Engineer: Which surface of the target does this antibody Fv cover?

Analyst: It covers a helix near the N terminus of a ubiquitin-conjugating enzyme E2 from Catovirus, plus a neighboring strand and loops. Every structure and binding effect here comes from calculation, not experiment.

Engineer: The target sequence is: MIPRNIQLIDELEESMKGKYGEVSFGVLDNDITLTNWQGSIITNKGDIIEFTFVCEMNYPMTPPKITFNINNQNNYITKICLNDGTLKNDVKEKLDWKSNHTIGEYLTRIKRMIDN

The starting design is: VH: DVQLQESGPSLVKPSQTLSLTCSVTGDSITSDSWSWIRKFPGNRLEYMGYVAYSGRTIYNPSLKSRISITRDTSKNQYYLDLNSVTTEDTATYYCANYFGYYWGQGTLVTVSA VL: DIVLTQSPATLSVTPGNSVSLSCRASQSFSLFLHWYQQKSHESPRLLIKFLMFSESGIPSRFSGSGSGTDFTLSINSVETEDFGMYFCQQSAGNFHTFGGGTKLEIK

Folding the sequences together gives this model.
């Protein structure tokens, strides 16, 4: 089992190198605890969807807790999130987070749901 | 075991293009992002630019009009071209992966008439 | 862009003593500060990434700390193999920059 902070630094490095293309994420406000994060998804139509997420202290045992910025929402988001910007339960069930998943892969699957 | 090796001329005349090759062994060039960094006389280091995972390039703004970084995935190599060089471009040039886990040995390039 | 100023330019130390190397930034940031070592006739080597995370194989006597504009590389009980150049590097600004370096030499 890789320690939480080592895992999160490795994942930050992969995002900084551009591994996930139109999915991008990084720490919010240079948070040295690696808890508060921000990100964006560029849709196939070119729209930018912004969000924050929290990696809890037991990450990767729990998934990133995502909150979308609903004030800048277009129609894409309403099918995956609630009025508070958090993911719908059926979406979370489909994503089915496992401790060997990564943030970038998780967000990429969310992007595919948005684009379909 | 990842290894990087710079190759190219050691002497370039002013106004010419400096061209260097980095050969990568022990890993595929498509599995990382790859940088050029130079060290001037007097031990100052400059991050010149890199080619990202996707093939997209990012350049130091101070060099943007003169620099080009490319890669050839079939040869597992990436390249630096620096146009319109002056004596101020005399430096030891290093190839390295993006976060500097692996470095080449460095190659000194002197720009002199 | 973010300018990094390292001080002192040269630091003389007797092996066994501890030292701290300073890196000061022109703008405040955190996390995105990295330290490299370069010994004579060698390529640079990554020591500390993201402020405080040691690279694999780096002795525990090396540690990084700091916040805001002031960052420190600490070496507890300097050994003869530690002499050489030390550079800080930032990845927080518009593009990556290095500090001017500190030469660590035997007293």
């Amino acid at each position: 089992m890789i320690p939480r902070n080592i895992q999160l630094i490795d994942e930050l490095e992969e995002s900084m190198k551009g591994k996930y293309g139109e999915v991008s994420f990084g720490v919010l406000d240079n948070d040295i605890t690696l808890t508060n994060w921000q990100g964006s998804i560029i849709t196939n139509k070119g729209d930018i969807i912004e969000f924050t997420f929290v990696c809890e202290m037991n990450y990767p045992m729990t998934p990133p807790k995502i909150t979308f910025n609903i004030n800048n929402q277009n129609n894409y988001i309403t099918k995956i999130c609630l009025n508070d910007g958090t993911l719908k339960n059926d979406v979370k069930e489909k994503l089915d987070w496992k401790s060997n998943h990564t943030i970038g892969e998780y967000l990429t699957r969310i992007k595919r749901m948005i684009d379909n | 075991d990842v290894q990087l090796q710079e190759s190219g001329p050691s002497l370039v005349k002013p106004s010419q293009t400096l061209s260097l090759t980095c050969s990568v062994t022990g890993d595929s060039i498509t599995s990382d992002s790859w940088s050029w960094i130079r060290k001037f006389p007097g031990n100052r280091l400059e991050y010149m630019g890199y080619v990202a995972y996707s093939g997209r390039t990012i350049y130091n703004p101070s060099l943007k009009s003169r620099i080009s970084i490319t890669r050839d995935t079939s040869k597992n190599q990436y390249y630096l071209d620096l146009n319109s060089v002056t004596t101020e471009d005399t430096a030891t040039y290093y190839c390295a992966n993006y976060f500097g886990y692996y470095w080449g040995q460095g190659t000194l390039v002197t720009v002199s008439a | 862009d973010i300018v990094l100023t390292q001080s002192p330019a040269t630091l003389s130390v007797t092996p066994g003593n501890s030292v701290s190397l300073s890196c000061r930034a022109s703008q405040s940031f955190s996390l995105f500060l990295h330290w490299y070592q370069q010994k004579s006739h060698e390529s640079p080597r990554l020591l500390i990434k993201f402020l405080m995370f040691s690279e694999s194989g780096i002795p525990s006597r090396f540690s990084g700390s700091g916040s805001g504009t002031d960052f420190t590389l600490s070496i507890n009980s300097v050994e003869t193999e530690d002499f050489g150049m030390y550079f800080c590097q930032q990845s927080a600004g518009n593009f990556h920059t290095f500090g001017g370096g500190t030469k660590l030499e035997i007293k």

Numbering is sequential along each chain, with no antibody scheme. H: and L: mark heavy and light chain residues, and target residues have no prefix. How does the design sit?

Analyst: The heavy chain surrounds Lys17 with H:Asp32, H:Ser33, H:Tyr53, H:Tyr98 and H:Phe99, while H:Tyr101 hydrogen-bonds to Glu13. On the light chain, L:Phe50 and L:Phe53 lie along the helix around Ile9, L:Phe32 meets Met16, and L:Leu31 rests against Val27, Ile32 and Leu34. This design is the current lead.

Engineer: What does H:S33D do in CDR-H1?

Analyst: Predicted affinity decreases. H:Ser33 packs against Lys17 and hydrogen-bonds to its backbone, whereas aspartate holds no steady contact. H:Tyr53 also loses Lys19, and H:Tyr98 loses Lys17. An acid near a lysine sounds attractive, but this spot seems to suit a small hydroxyl.

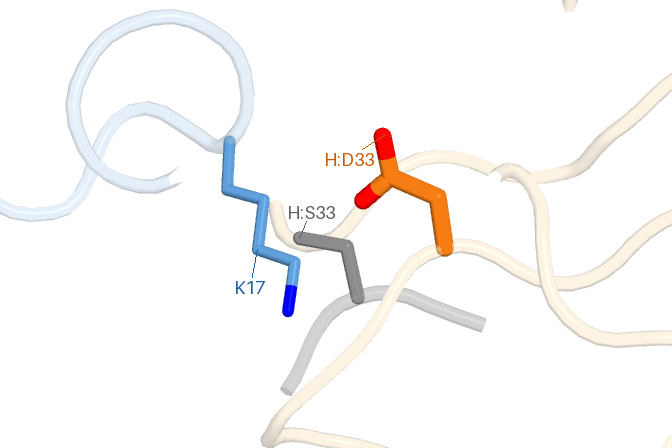
H:S33D is shown beside Lys17, with the old side chain gray, the new one orange and the target's residues blue. In every panel, a dashed line is a polar contact in that particular model; the text counts only contacts that most of the models share.

Engineer: And H:S33D together with H:Y101R in CDR-H3?

Analyst: That candidate comes out far behind in the prediction. The aspartate touches Lys17 without the backbone hydrogen bond, and arginine replaces the tyrosine's packing and hydrogen bond to Glu13 with a salt bridge. H:Tyr98 loses Lys17 and L:Leu31 loses Ile32. The larger drop suggests that charge pairing poorly replaces the tyrosine.

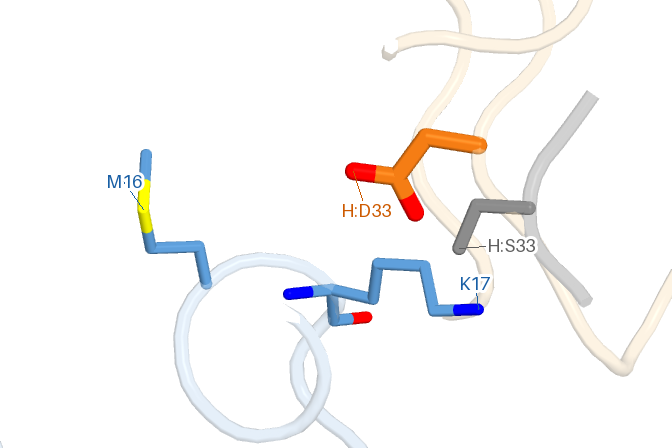
H:S33D is shown with Met16 and Lys17.

Engineer: What about H:A52Q with L:F29L?

Analyst: Predicted affinity is about the same. In CDR-H2, glutamine packs against Lys17, which alanine only grazes. In CDR-L1, leucine brushes Asn30, where phenylalanine has no lasting contact. The added contact brings no evident gain, and the current lead stays.

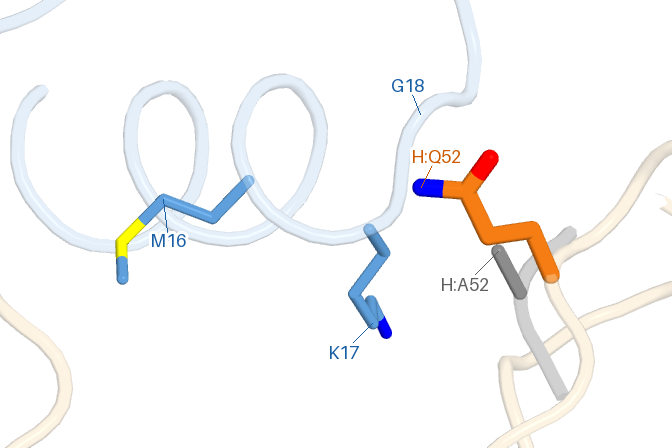
H:A52Q is shown with Met16, Lys17 and Gly18.

Engineer: How does H:D32I fare?

Analyst: It is predicted to be very harmful. H:Asp32 in CDR-H1 packs against Lys17 and forms a salt bridge with it. With isoleucine, the binder cannot be placed reliably. Losing the lysine's charged partner is a plausible cause.

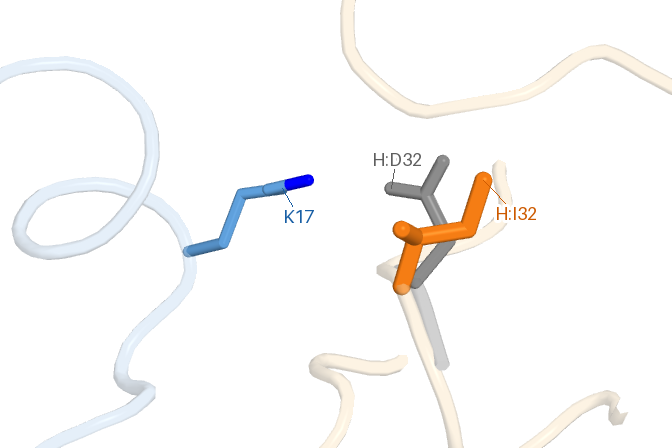
H:D32I is laid onto the earlier design's pose beside Lys17.

Engineer: Suppose H:D32L comes with H:Y98L.

Analyst: Predicted affinity is far lower. Both original residues contact Lys17, the aspartate through its charge and the CDR-H3 tyrosine through packing. The candidate has no trustworthy pose, and since removing the acid can cause that alone, the effect of H:Y98L is unknown.

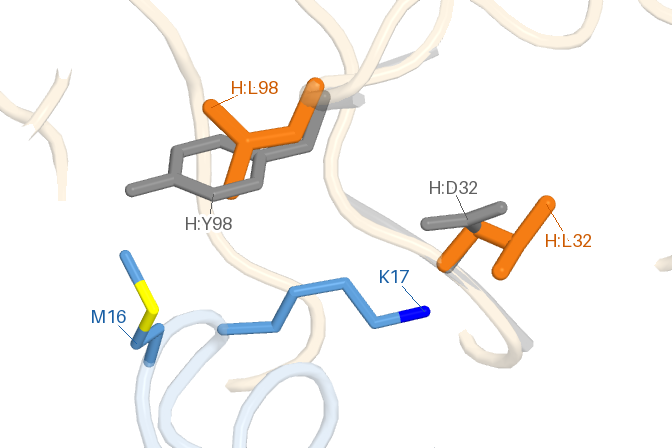
H:D32L and H:Y98L are laid onto the earlier design's pose near Met16 and Lys17.

Engineer: What happens with H:F99Y and L:S91Y?

Analyst: The pair is greatly inferior by the score. H:Phe99 in CDR-H3 lies against Glu13, Met16 and Lys17, and L:Ser91 in CDR-L3 just reaches Met16. With both as tyrosine, the binding arrangement becomes uncertain. Crowding near Met16 is possible, but neither edit can be singled out.

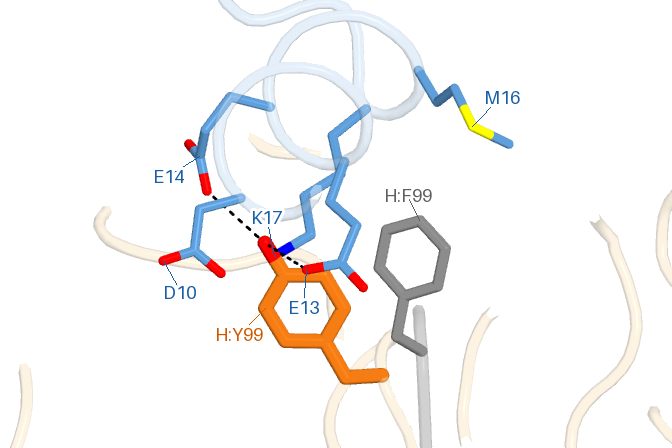
H:F99Y is shown with Asp10, Glu13, Glu14, Met16 and Lys17.

Engineer: And H:D32Y with H:F99M?

Analyst: Predicted affinity decreases sharply. Tyrosine removes the charge facing Lys17, and methionine replaces a ring on the helix with a flexible chain. No dependable pose emerges. That fits the other edits removing H:Asp32, so it says little about methionine.

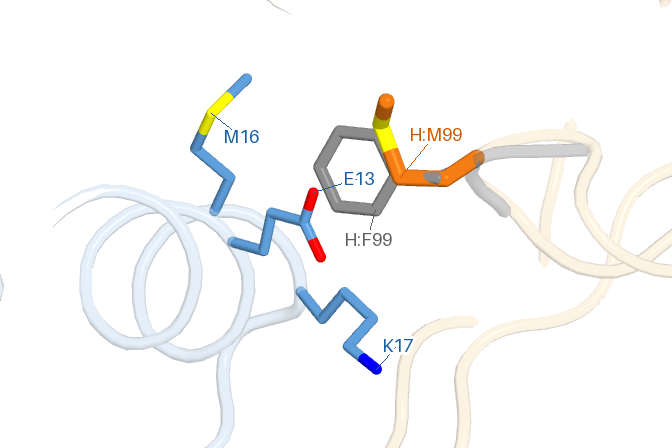
H:F99M is laid onto the earlier design's pose with Glu13, Met16 and Lys17.

Engineer: What does L:A92K do in CDR-L3?

Analyst: It comes out ahead in the prediction. Alanine makes no steady contact, while the longer, positive lysine reaches Asp29 and forms a salt bridge. The gain probably comes from adding a charge pair at the rim without giving up a useful side chain. This candidate becomes the current lead.

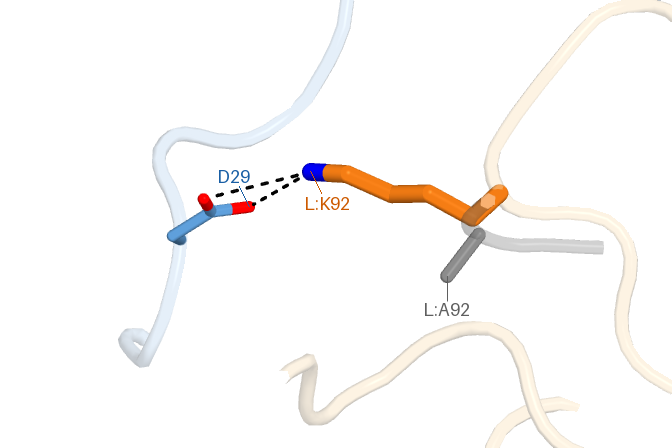
L:A92K is shown with Asp29.

Engineer: On that background, what about L:L31I?

Analyst: Predicted affinity is lower. In the current lead, this CDR-L1 leucine packs against Val27 and Leu34. Isoleucine keeps Val27 but trades Leu34 for Ile32. The two are equally large and hydrophobic, so branching nearer the backbone presumably fits this patch less well.

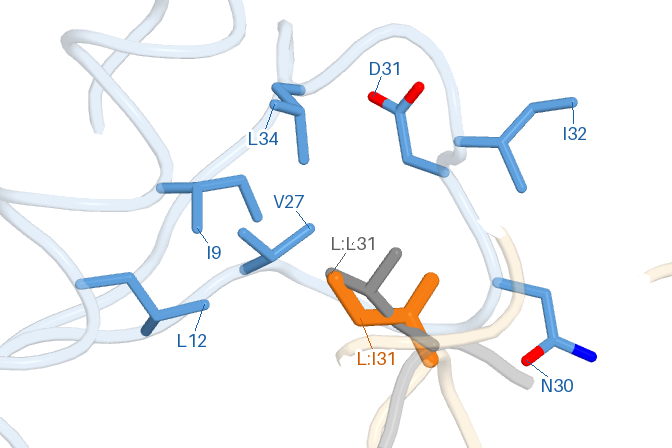
L:L31I is shown with target residues including Val27, Ile32 and Leu34.

Engineer: How about H:Y101F?

Analyst: It comes out far behind in the prediction. Removing the hydroxyl ends the hydrogen bond to Glu13, and the remaining ring hardly meets that residue. Together with the arginine candidate, this suggests the site needs both the ring and its hydrogen-bond donor.

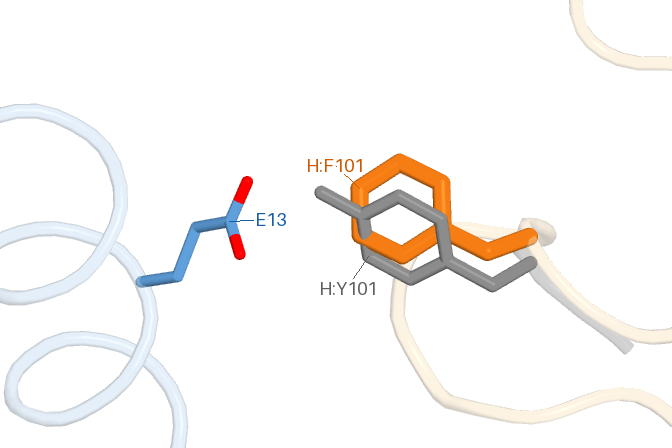
H:Y101F is shown with Glu13.

Engineer: What comes of H:S33K with L:F32Y?

Analyst: The pair is predicted to be harmless, with no real gain. The lysine still packs against Lys17, but its backbone hydrogen bond goes to Met16 instead. The CDR-L1 tyrosine keeps Met16, drops Leu12 and hydrogen-bonds to the Val27 backbone. H:Tyr53 loses Lys19 and H:Tyr98 loses Lys17. Gains and losses may cancel, and neither edit is kept.

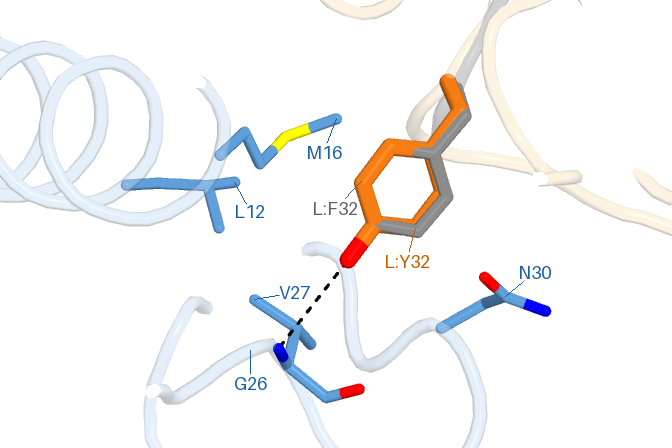
L:F32Y is shown with Leu12, Met16, Gly26, Val27 and Asn30.

Engineer: And if L:F32Y is paired with H:S54N?

Analyst: Predicted affinity is essentially unchanged. Neither serine nor asparagine at this CDR-H2 position steadily touches the target. The tyrosine retains the phenylalanine's packing on Leu12 and Met16 and adds the bond to the Val27 backbone, without an evident benefit. The current lead stands.

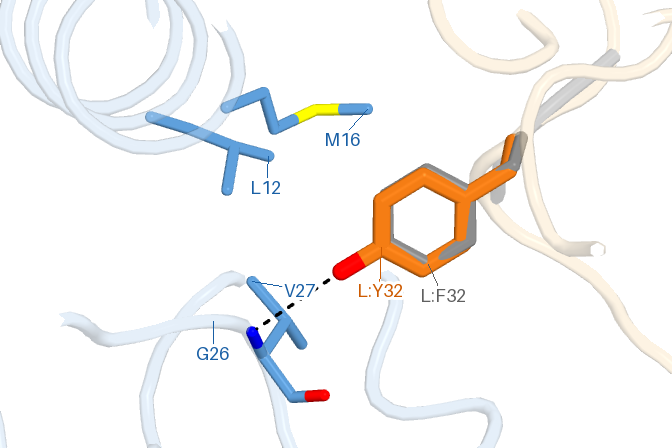
L:F32Y is shown with Leu12, Met16, Gly26 and Val27.

Engineer: What about H:F99L with L:F32Y?

Analyst: Predicted affinity increases. The smaller leucine keeps Glu13 but gives up Met16 and Lys17. The tyrosine packs against Leu12 and Met16, here without the Val27 bond, and framework residue L:Lys49 switches its salt bridge from Glu13 to Asp10. These contacts do not readily explain the gain. The other candidates with L:F32Y are neutral, which hints at the leucine or the combination, but H:F99L is not tested alone. Both edits join L:A92K in the current lead.

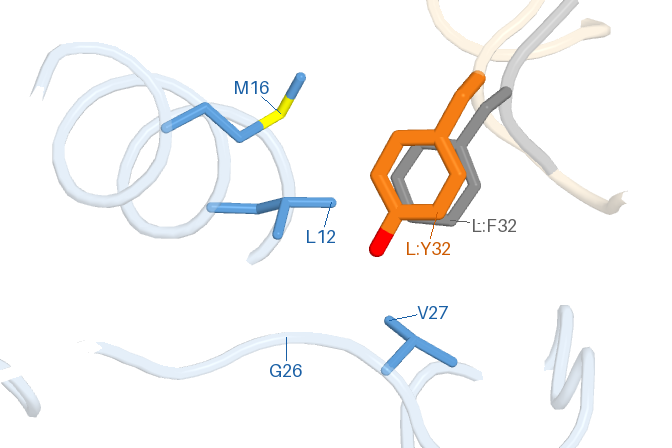
L:F32Y is shown among Leu12, Met16, Gly26 and Val27.

Engineer: How does H:S33K do by itself on this design?

Analyst: It is inferior by the score. The backbone hydrogen bond again moves from Lys17 to Met16. This time H:Asp32 loses its salt bridge, and H:Tyr53 loses its packing on Lys17 and Lys19. Contacts form between H:Leu99 and Met16, L:Lys49 and Glu13, and L:Lys92 and Asp29, but apparently do not compensate. Given the earlier neutral result, the cost of lysine seems to depend on its neighbors.

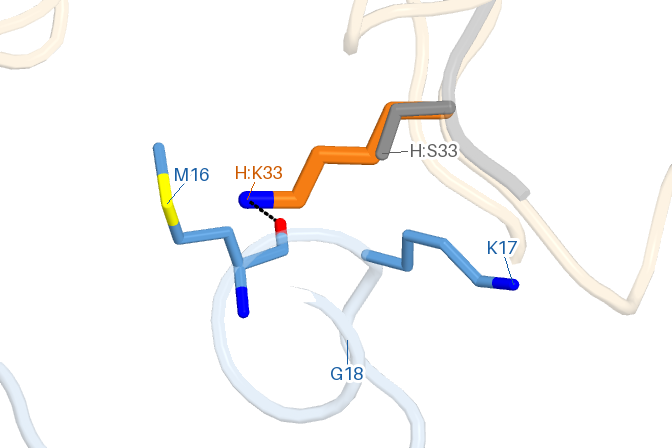
H:S33K is shown with Met16, Lys17 and Gly18, the old binder laid onto the new pose.

Engineer: And H:S54N alone?

Analyst: It comes out level in the prediction. Serine has no steady contact and asparagine only skims Gly18, so this position probably lies too far out to matter much. The edit is not carried forward.

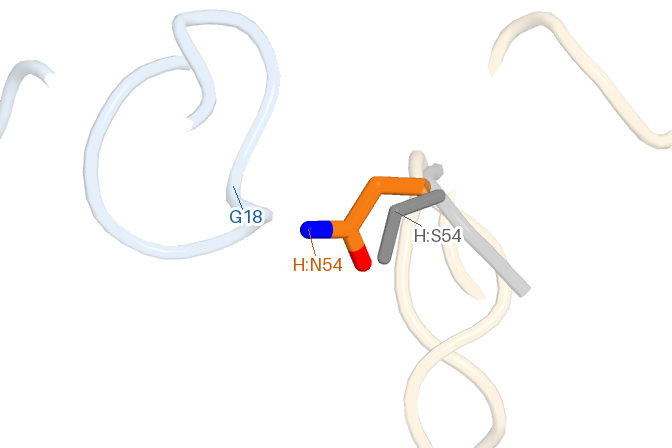
H:S54N is shown with Gly18.

Engineer: What do H:D32E and L:L31Y do together?

Analyst: Predicted affinity is much lower. Glutamate preserves the packing and salt bridge with Lys17. Tyrosine keeps Val27 and Leu34, adds Asp31 and Ile32, and hydrogen-bonds to the Ile32 backbone. However, the pose shifts, L:Lys49 loses Asp10, and L:Phe53 loses Ile6. Either larger side chain could be pushing the binder out of place.

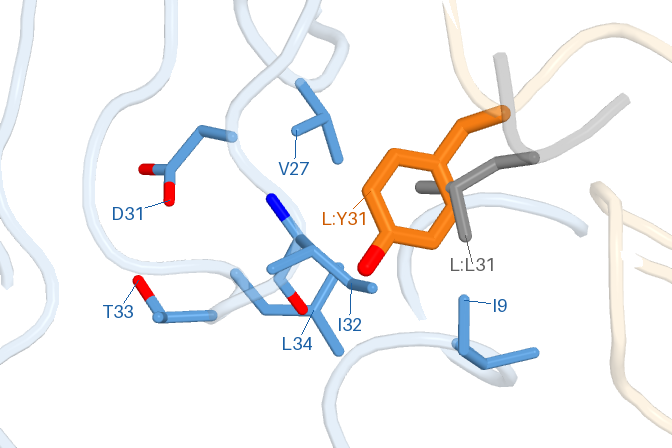
L:L31Y is shown with Ile9, Val27, Asp31, Ile32, Thr33 and Leu34.

Engineer: How does H:Y53T with L:M52I compare?

Analyst: The pair is predicted to be harmful. H:Tyr53 in CDR-H2 lies across Lys17, Gly18 and Lys19, and threonine exchanges that coverage for hydrogen bonds to the Lys17 backbone. In CDR-L2, isoleucine loses the methionine's faint contact with Ile32. The missing ring is the likelier cause, though the edits are not separated.

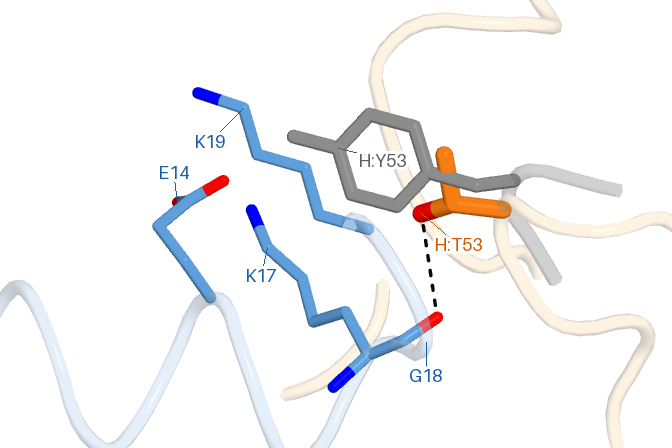
H:Y53T is shown with Glu14, Lys17, Gly18 and Lys19.

Engineer: What about H:A52G?

Analyst: Predicted affinity holds about steady. Alanine and glycine both merely graze Lys17, so the methyl group appears to contribute little. The current lead is retained.

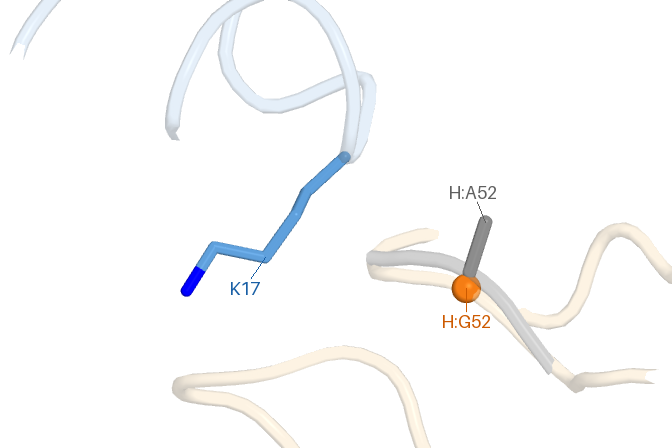
H:A52G is shown with Lys17.

Engineer: Which design is best overall?

Analyst: The one carrying L:A92K, H:F99L and L:F32Y. Its predicted affinity is higher than the starting design's, and its interface is modelled with confidence. Its sequence is: VH: DVQLQESGPSLVKPSQTLSLTCSVTGDSITSDSWSWIRKFPGNRLEYMGYVAYSGRTIYNPSLKSRISITRDTSKNQYYLDLNSVTTEDTATYYCANYLGYYWGQGTLVTVSA VL: DIVLTQSPATLSVTPGNSVSLSCRASQSFSLYLHWYQQKSHESPRLLIKFLMFSESGIPSRFSGSGSGTDFTLSINSVETEDFGMYFCQQSKGNFHTFGGGTKLEIK

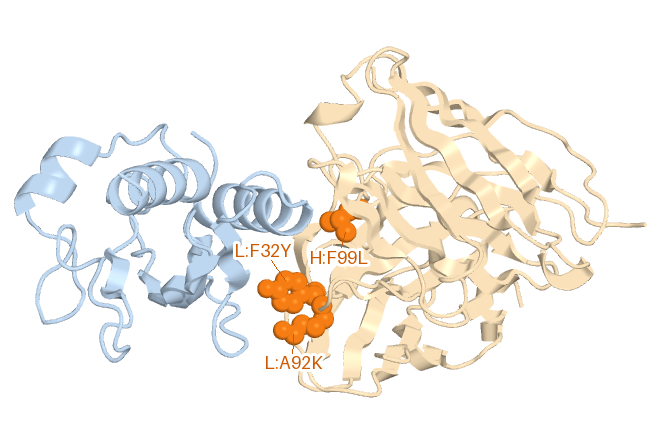
The whole final complex is shown with the target pale blue, the binder pale orange and the side chains that differ from the start as orange spheres.

Engineer: So what does this target want from a binder?

Analyst: The predictions favor precise polar partners for Lys17 and Glu13. Lys17 suits an aspartate at H:32 and a small hydroxyl at H:33, with the rings of H:Tyr53 and H:Tyr98 alongside. Glu13 suits tyrosine at H:101, hydroxyl included.

On the hydrophobic side, they favor leucine at L:31 against Val27 and Leu34, and leucine at H:99 combined with tyrosine at L:32. L:Phe50 and L:Phe53 cover the helix around Ile9, though no edit tests them. Lysine at L:92 is predicted to help, but its bridge to Asp29 is not a steady feature of the final model. H:52 and H:54 tolerate the edits tried without gaining from them.

The predictions argue against removing the acid at H:32, putting a charge at H:33, replacing H:Tyr101 or changing the shape of L:Leu31. They also caution against bulkier side chains that add local contacts while displacing the rest of the interface.